The binder covers the surface around the active-site motif of thioredoxin from an unclassified Legionellales bacterium. This patch is made mostly of loops, with exposed tryptophan, proline and isoleucine side chains, open backbone groups, and charged residues nearby. The binder is an 88-residue miniprotein. All structures and changes in binding described here come from computational prediction, and none was measured in the lab.

Target sequence: MSKNMTAVNDSNFATEVLQAEVPVLVDFWAEWCGPCKALTPILEDVAALYPNVKFVKLNIDESTSTPAKHGIRAIPTLILFKDGEAKISKTGALTKSQLTSLLDENI

Starting binder sequence: MLKIEFRKVKGWLVLEIEGLPEDFKEFEDEDGPFDYNVEKDENGKIKSITFTVLYEKEYIEKMKKRAKKIFKENGLEDKVKDKLEEIQ

This is the structural model for those sequences.
């Protein structure tokens, strides 16, 4: 399987992210958000470097509850979850180097 | 010349600024702004900058302040100020 990122939504966020046994990086995005879509290939490249981290995407048009609960006010936004807790949140697109630094410092 | 457009999309504000001068510089503060994105050309020069924020007064005002600061540091604040004030 060549899946580096999977989709999550309000229905499965708890099981796929909060209850995961590995760190989970969540990408909050929308189809109409150009910078969000430009971030996707960067996330795919980095995901290949971190097989011990789960990378998921949440479409904010399809799920409104989870973004509100986590205070999403700008997109794209990345939140790293570990042991059911949000460890760090970054808004705006990150470079590959910024993303690898974020992961190395927090996983 | 700068082209400044904004639109509302499903409860979000998108502000796009294009036509940036070739010497335009983005913010390099480590704590710096992660609520905008830049598009670069093949030579690494910044062609456009986009803000995408929740359409609520507090977040719109924070976005306006950040945009004014970035453009002030590039000597372009007067070019964006009036258009930013149009955003409700």
């Amino acid at each position: 399987m060549s899946k580096n990122m999977t989709a999550v939504n309000d229905s499965n966020f708890a099981t796929e992210v909060l209850q995961a046994e590995v760190p989970v990086l969540v990408d909050f995005w929308a189809e109409w958000c150009g910078p969000c879509k430009a971030l996707t290939p960067i996330l795919e490249d980095v995901a290949a470097l971190y097989p011990n981290v789960k990378f998921v995407k949440l479409n904010i048009d399809e799920s409104t509850s989870t973004p509100a609960k986590h205070g999403i006010r700008a997109i794209p936004t990345l939140i790293l979850f570990k042991d059911g807790e949000a460890k760090i949140s970054k808004t705006g697109a990150l470079t590959k180097s910024q993303l690898t630094s974020l992961l190395d410092e927090n996983i | 010349m700068l082209k400044i457009e904004f639109r509302k999309v499903k409860g979000w504000l998108v502000l796009e600024i294009e036509g940036l001068p070739e010497d335009f510089k983005e913010f390099e503060d480590e704590d710096g702004p992660f609520d905008y994105n830049v598009e670069k050309d093949e030579n690494g020069k910044i062609k456009s900058i986009t803000f995408t924020v929740l359409y609520e007064k507090e977040y719109i005002e924070k976005m306006k302040k950040r945009a004014k600061k970035i453009f002030k540091e590039n000597g372009l604040e007067d070019k964006v100020k009036d258009k930013l004030e149009e955003i409700q």

In the starting model, the binder's fourth strand runs along the target's loop from Arg73 to Ile75. Binder residues on the first, second and fourth strands gather around the target's Trp32, while the third and fourth strands reach its Pro35. Each trial modifies the working design, the best so far, and is compared with it.

Trial 1 combines K10L and D35I, and the pair is strongly disfavored by the calculation. The binder's Lys10, in a loop, forms a salt bridge with the target's Asp61, while Asp35, in another loop, only grazes the target's Ala74 and Thr91. With both charges exchanged for hydrocarbon, the model cannot place the binder reliably. Losing the salt bridge is a plausible cause, but the two replacements cannot be separated.

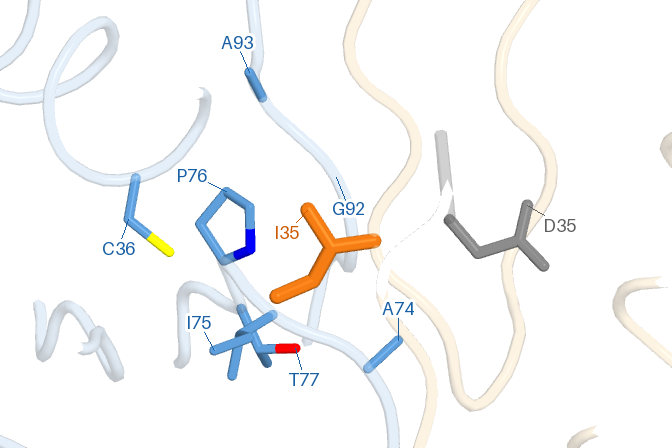
D35I, with the variant laid onto the earlier design's pose, shows the old side chain in gray, the new one in orange and target residues, including Ala74, Ile75 and Pro76, in blue. Each close-up shows one of several predicted models, with close polar atoms joined by dashes; some don't hold up in repeat predictions, and the text doesn't count them.

Trial 2 makes L54M, which ranks about the same as the working design. On the binder's fourth strand, leucine and methionine both rest against the target's Arg73 and keep a backbone hydrogen bond with it. That bond needs no particular side chain, which may explain the tolerance. Elsewhere, the binder's Trp12 loses contact with the target's Ile72 at no evident cost. Leu54 stays.

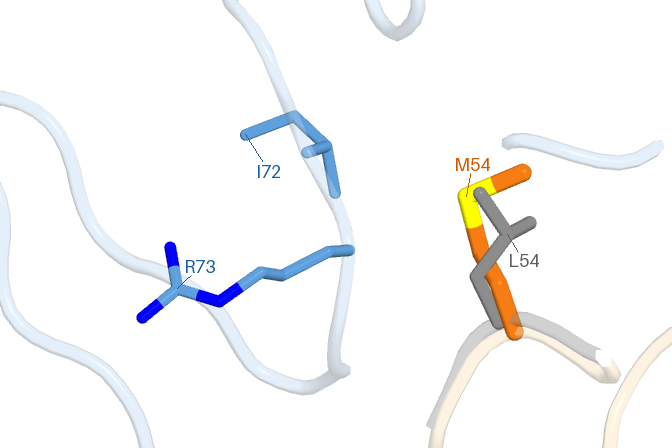
L54M is shown with the target's Ile72 and Arg73.

In trial 3, V53N leaves predicted binding essentially unchanged. This fourth-strand position only brushes the target's Arg73 and Ala74, whether it holds a nonpolar valine or a polar asparagine, so it seems to contribute little. The binder's Asn37 also stops packing against the target's Ala93. The replacement is not kept.

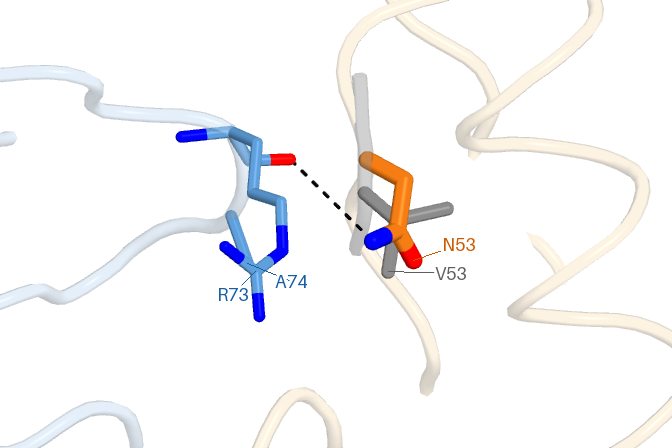
V53N appears beside the target's Arg73 and Ala74.

Trial 4 introduces N37K, and the variant ranks far worse. Asn37, on the binder's third strand, lies against the target's Pro35 and Ala93 and hydrogen-bonds to the Ala93 backbone. With lysine, no dependable binding arrangement emerges. A short, neutral amide can satisfy a backbone group in close quarters, whereas lysine probably brings too much length and a charge that is hard to accommodate.

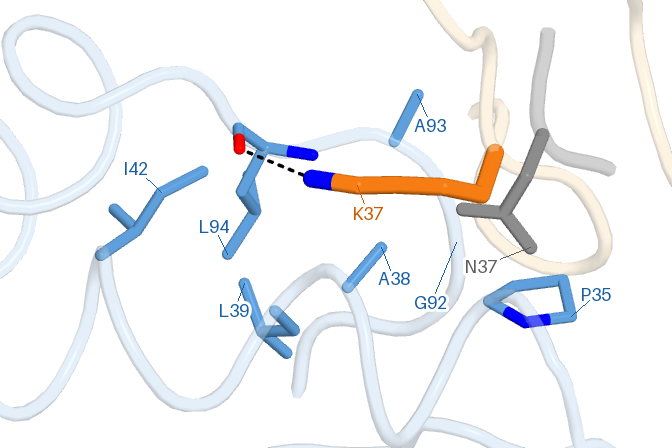
N37K is drawn among target residues including Pro35, Gly92 and Ala93.

Trial 5 pairs N37R with Y59K and underperforms badly in silico. The binder gives up both the Asn37 amide and the ring of Tyr59, which lies against the target's Arg73 from the first helix, and its placement becomes uncertain. Arginine at 37 may pose the same problem as lysine did. Lysine at 59 could also repel Arg73, so the blame cannot be assigned to either alone.

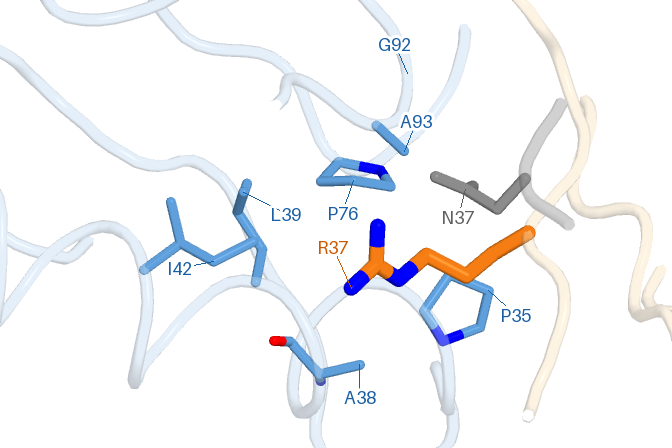
N37R is shown near the target's Pro35, Pro76, Gly92 and Ala93.

For trial 6, the replacements are W12L and F34Q, and their predicted effect is strongly negative. Trp12, on the binder's second strand, spreads across the target's Trp32, Ile60 and the stretch from Ile72 to Ile75. The binder's loop residue Phe34 makes a backbone hydrogen bond with the target's Gly92. The variant has no convincing docked position. Leucine can hardly cover the area of an indole ring, a likely contributor, although glutamine may also disturb the loop.

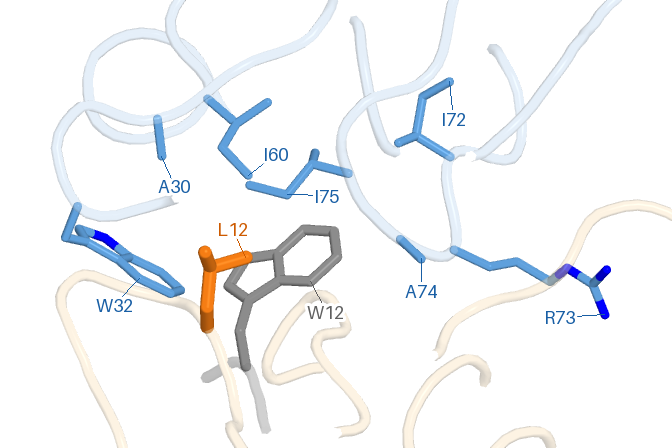
W12L is set against the target's Trp32, Ile60 and Ile72 through Ile75.

Trial 7 makes T52V, and the binder is predicted to bind much more tightly. On the fourth strand, valine does what threonine did, packing against the target's Trp32 and Ile75 and pairing with the Ile75 backbone. The contacts therefore do not explain the gain by themselves. The two side chains have nearly the same shape, but valine has a methyl in place of the hydroxyl, which probably spares the cost of burying a polar group between hydrophobic neighbors. The Val52 variant becomes the working design.

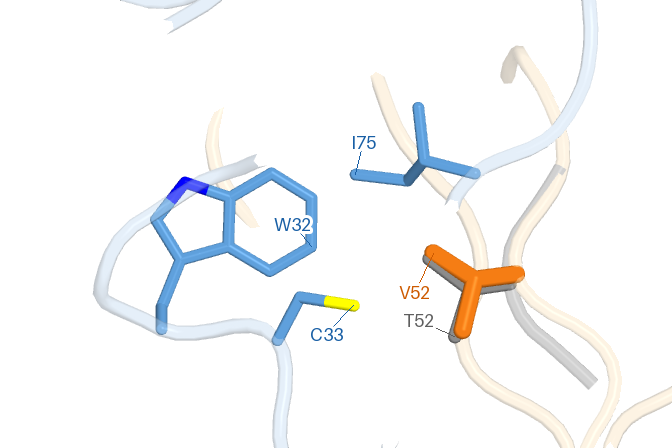
T52V is shown with the target's Trp32, Cys33 and Ile75.

Trial 8 joins W12L with Y59D, and the result ranks worse than the new working design. The binder's Leu12 still reaches the target's Trp32 and Ile75, but loses the contacts tryptophan makes with Ile60, Arg73 and Ala74. At binder position 59, aspartate trades tyrosine's packing on Arg73 for a salt bridge. The reduced coverage at 12 is a reasonable explanation, though neither replacement is isolated. A new salt bridge does not guarantee a better design overall, and both are dropped.

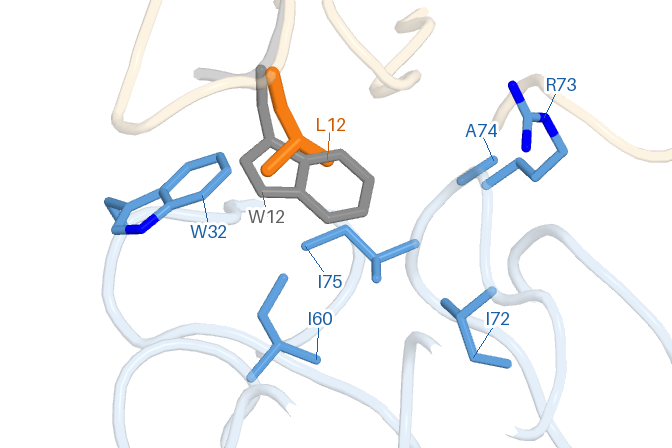
W12L appears with target residues including Trp32, Ile60, Arg73 and Ile75.

With V9N in trial 9, predicted binding is weaker. Val9, on the binder's first strand, sits against the target's Trp32, and asparagine keeps that contact. The difference is presumably chemical, since an amide is more costly to remove from water and complements the indole less well than a small hydrocarbon does. Val9 is retained.

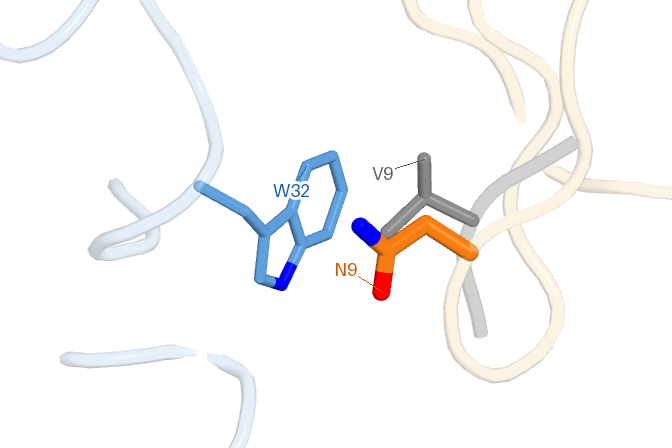
V9N is drawn next to the target's Trp32.

Trial 10 tests T50L, which is disfavored by the calculation. Both side chains touch the target's Pro35 from the binder's fourth strand, so no lost contact accounts for the decline. Leucine is larger and lacks the beta branching that suits a strand, and either difference could matter. Making an interface threonine hydrophobic is evidently not a general recipe, and Thr50 stays.

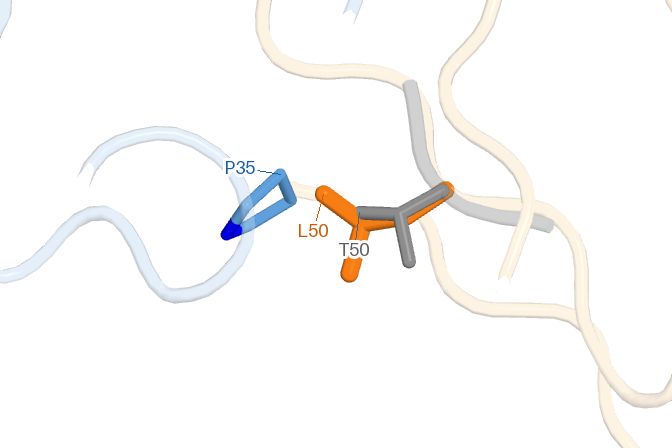
T50L is shown beside the target's Pro35.

In trial 11, Y59W ranks level with the working design. Tryptophan on the binder's first helix lies against the target's Arg73 just as tyrosine does. Either aromatic ring can offer a flat face to an arginine side chain, and the larger one apparently adds nothing useful. Tyr59 is kept.

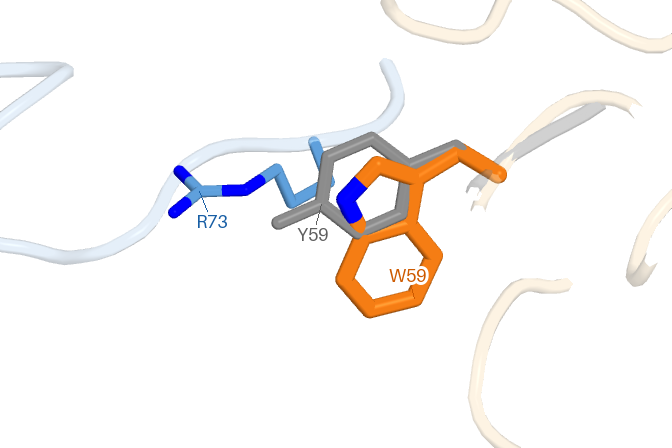
Y59W appears alongside the target's Arg73.

Trial 12 makes N37E, and the predicted effect is strongly negative. In the working design, the binder's Asn37 nestles against the target's Pro35, Gly92 and Ala93, still hydrogen-bonded to the Ala93 backbone. Glutamate leaves the model without a trustworthy complex. Since both signs of charge fare poorly here, the likelier issue is extra length, charge of any kind, or loss of the amide's hydrogen bond.

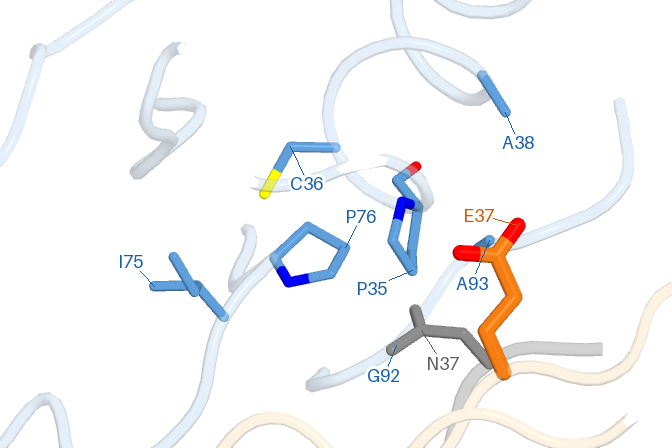
N37E is shown among the target's Pro35, Cys36, Pro76, Gly92 and Ala93.

Trial 13 introduces V53F, with no appreciable change in predicted binding. Where the binder's valine only skims the target's Arg73 and Ala74, phenylalanine settles against Ala74. The added contact brings no benefit, which together with V53N suggests a permissive position at the margin of the interface. Val53 remains.

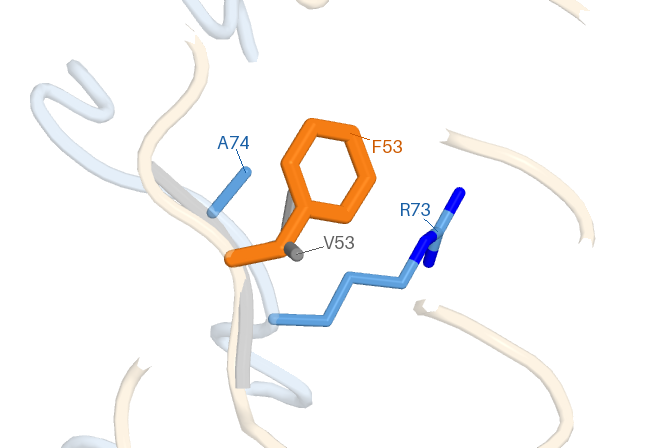
V53F is drawn with the target's Arg73 and Ala74.

In trial 14, V52W underperforms by a wide margin in silico. The binder's Val52 fits against the target's Trp32 and Ile75 while its backbone bonds to Ile75, but with tryptophan the binder finds no well-defined position. The large ring probably crowds this space and pushes the backbones apart. Across threonine, valine and tryptophan, the site appears to prefer a side chain that is both nonpolar and small.

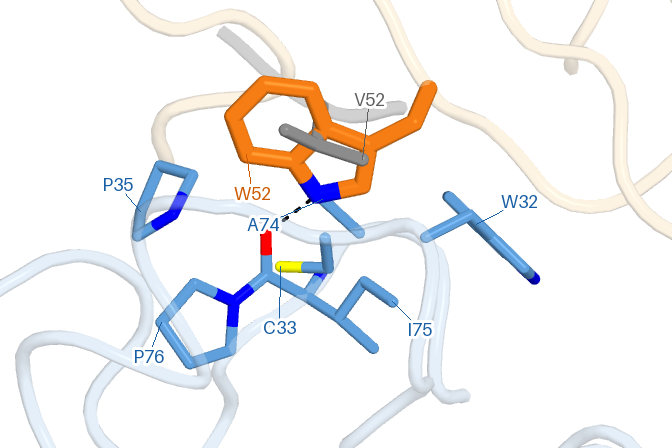
N-terminal target residues Trp32, Cys33 and Pro35 are drawn with Ala74, Ile75 and Pro76 around V52W.

Trial 15 applies N37K to the Val52 background, where it ranks far worse than the working design. The snug placement of the binder's Asn37 against the target's Pro35, Gly92 and Ala93 gives way to an unreliable model of the complex. The improvement at position 52 does not rescue lysine, reinforcing the inference that this spot needs a compact, neutral hydrogen-bonding group.

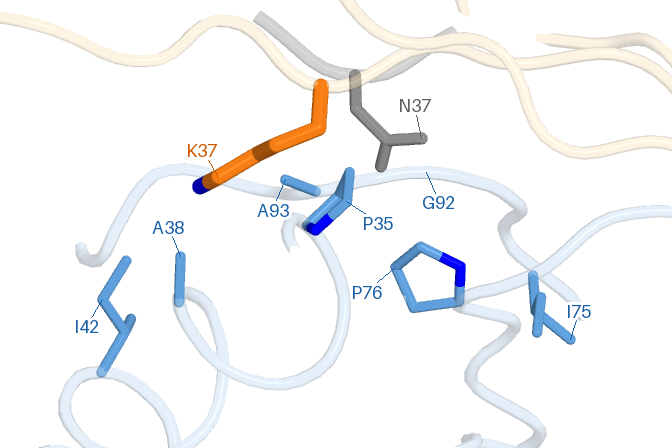
N37K is shown with target residues including Pro35, Ile75, Gly92 and Ala93.

Trial 16 combines V9Y and F34Q, and the variant is predicted to bind more weakly. The binder's Tyr9 touches the target's Trp32, as valine does. Phe34, which in the working design only grazes the target's Thr91, becomes a glutamine whose backbone hydrogen-bonds to that of Thr91. These contacts offer no clear reason for the decline. Tyrosine may be too bulky or polar beside Trp32, or the loop may prefer phenylalanine. Neither replacement is kept.

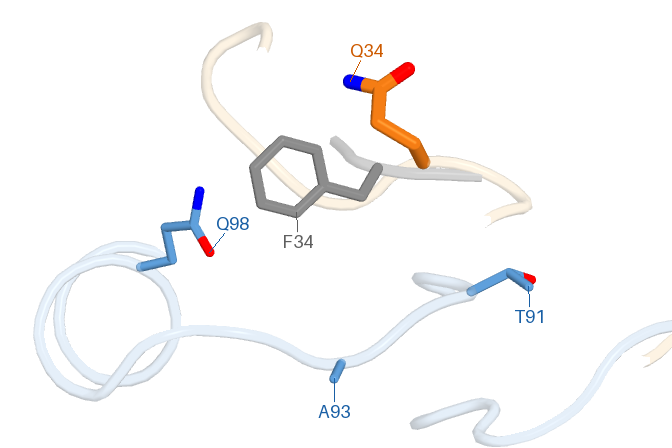
F34Q appears near the target's Thr91, Ala93 and Gln98.

Trial 17 makes P33E and E58K, and together they are favored by the calculation. The binder's Pro33, in a loop, has no consistent contact with the target, whereas Glu33 forms a salt bridge with the target's Arg73 and a hydrogen bond to Thr91 that involves backbone. The binder's Asp35 gains a similar bond to Thr91. Position 58, on the first helix, makes no lasting contact as either glutamate or lysine. The new contacts point to Glu33, perhaps helped by a loop freed from proline's constraint, but an indirect contribution from Lys58 cannot be excluded. Both replacements are carried forward.

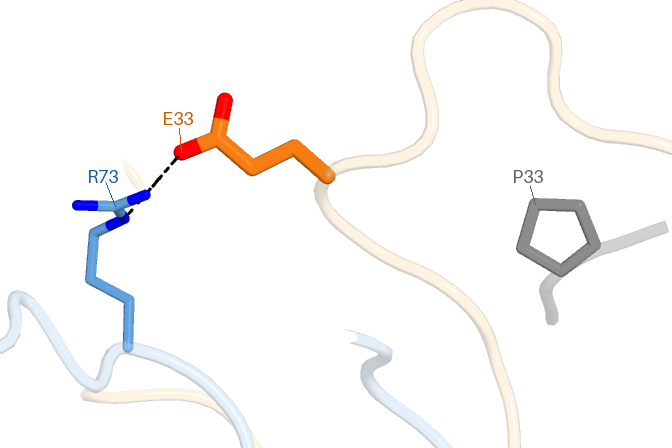
P33E is shown with the target's Arg73, with the old binder laid onto the new pose.

The best design overall carries T52V, P33E and E58K. It ranks far better than the starting binder, and its interface is predicted with confidence.

Final binder sequence: MLKIEFRKVKGWLVLEIEGLPEDFKEFEDEDGEFDYNVEKDENGKIKSITFVVLYEKKYIEKMKKRAKKIFKENGLEDKVKDKLEEIQ

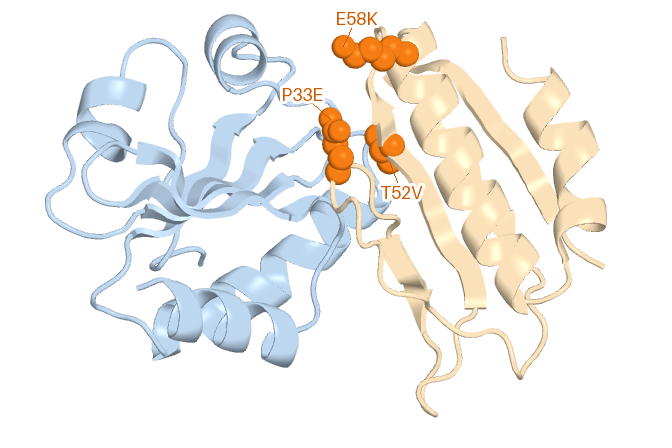
The whole final complex shows the target in pale blue, the binder in pale orange and the side chains that differ from the start as orange spheres.

On this target, the predictions favor close, nonpolar coverage of Trp32 and Ile75, with the binder's fourth strand hydrogen-bonded to the backbone of Arg73 and Ile75. The clearest gain comes from a small hydrophobic side chain at binder position 52, where valine outperforms both the polar threonine and the bulky tryptophan. Val9 and Val14 also line the target's Trp32, and the broad ring of Trp12 appears worth keeping, although it was only replaced in combination. Near the target's Pro35 and Ala93, the calculation prefers compact polar residues: asparagine at binder position 37, and threonine over leucine at 50.

Around this core, the best-ranked design matches charges, with the binder's Lys10 facing the target's Asp61 and its Glu33 facing Arg73, though neither pairing was tested alone. Arg73 also accepts either tyrosine or tryptophan at binder position 59 and leucine or methionine at 54, while position 53 tolerates varied side chains. The predictions argue against long charged residues at 37, bulk at 52, a polar amide at 9, and assuming that an added contact makes a better design.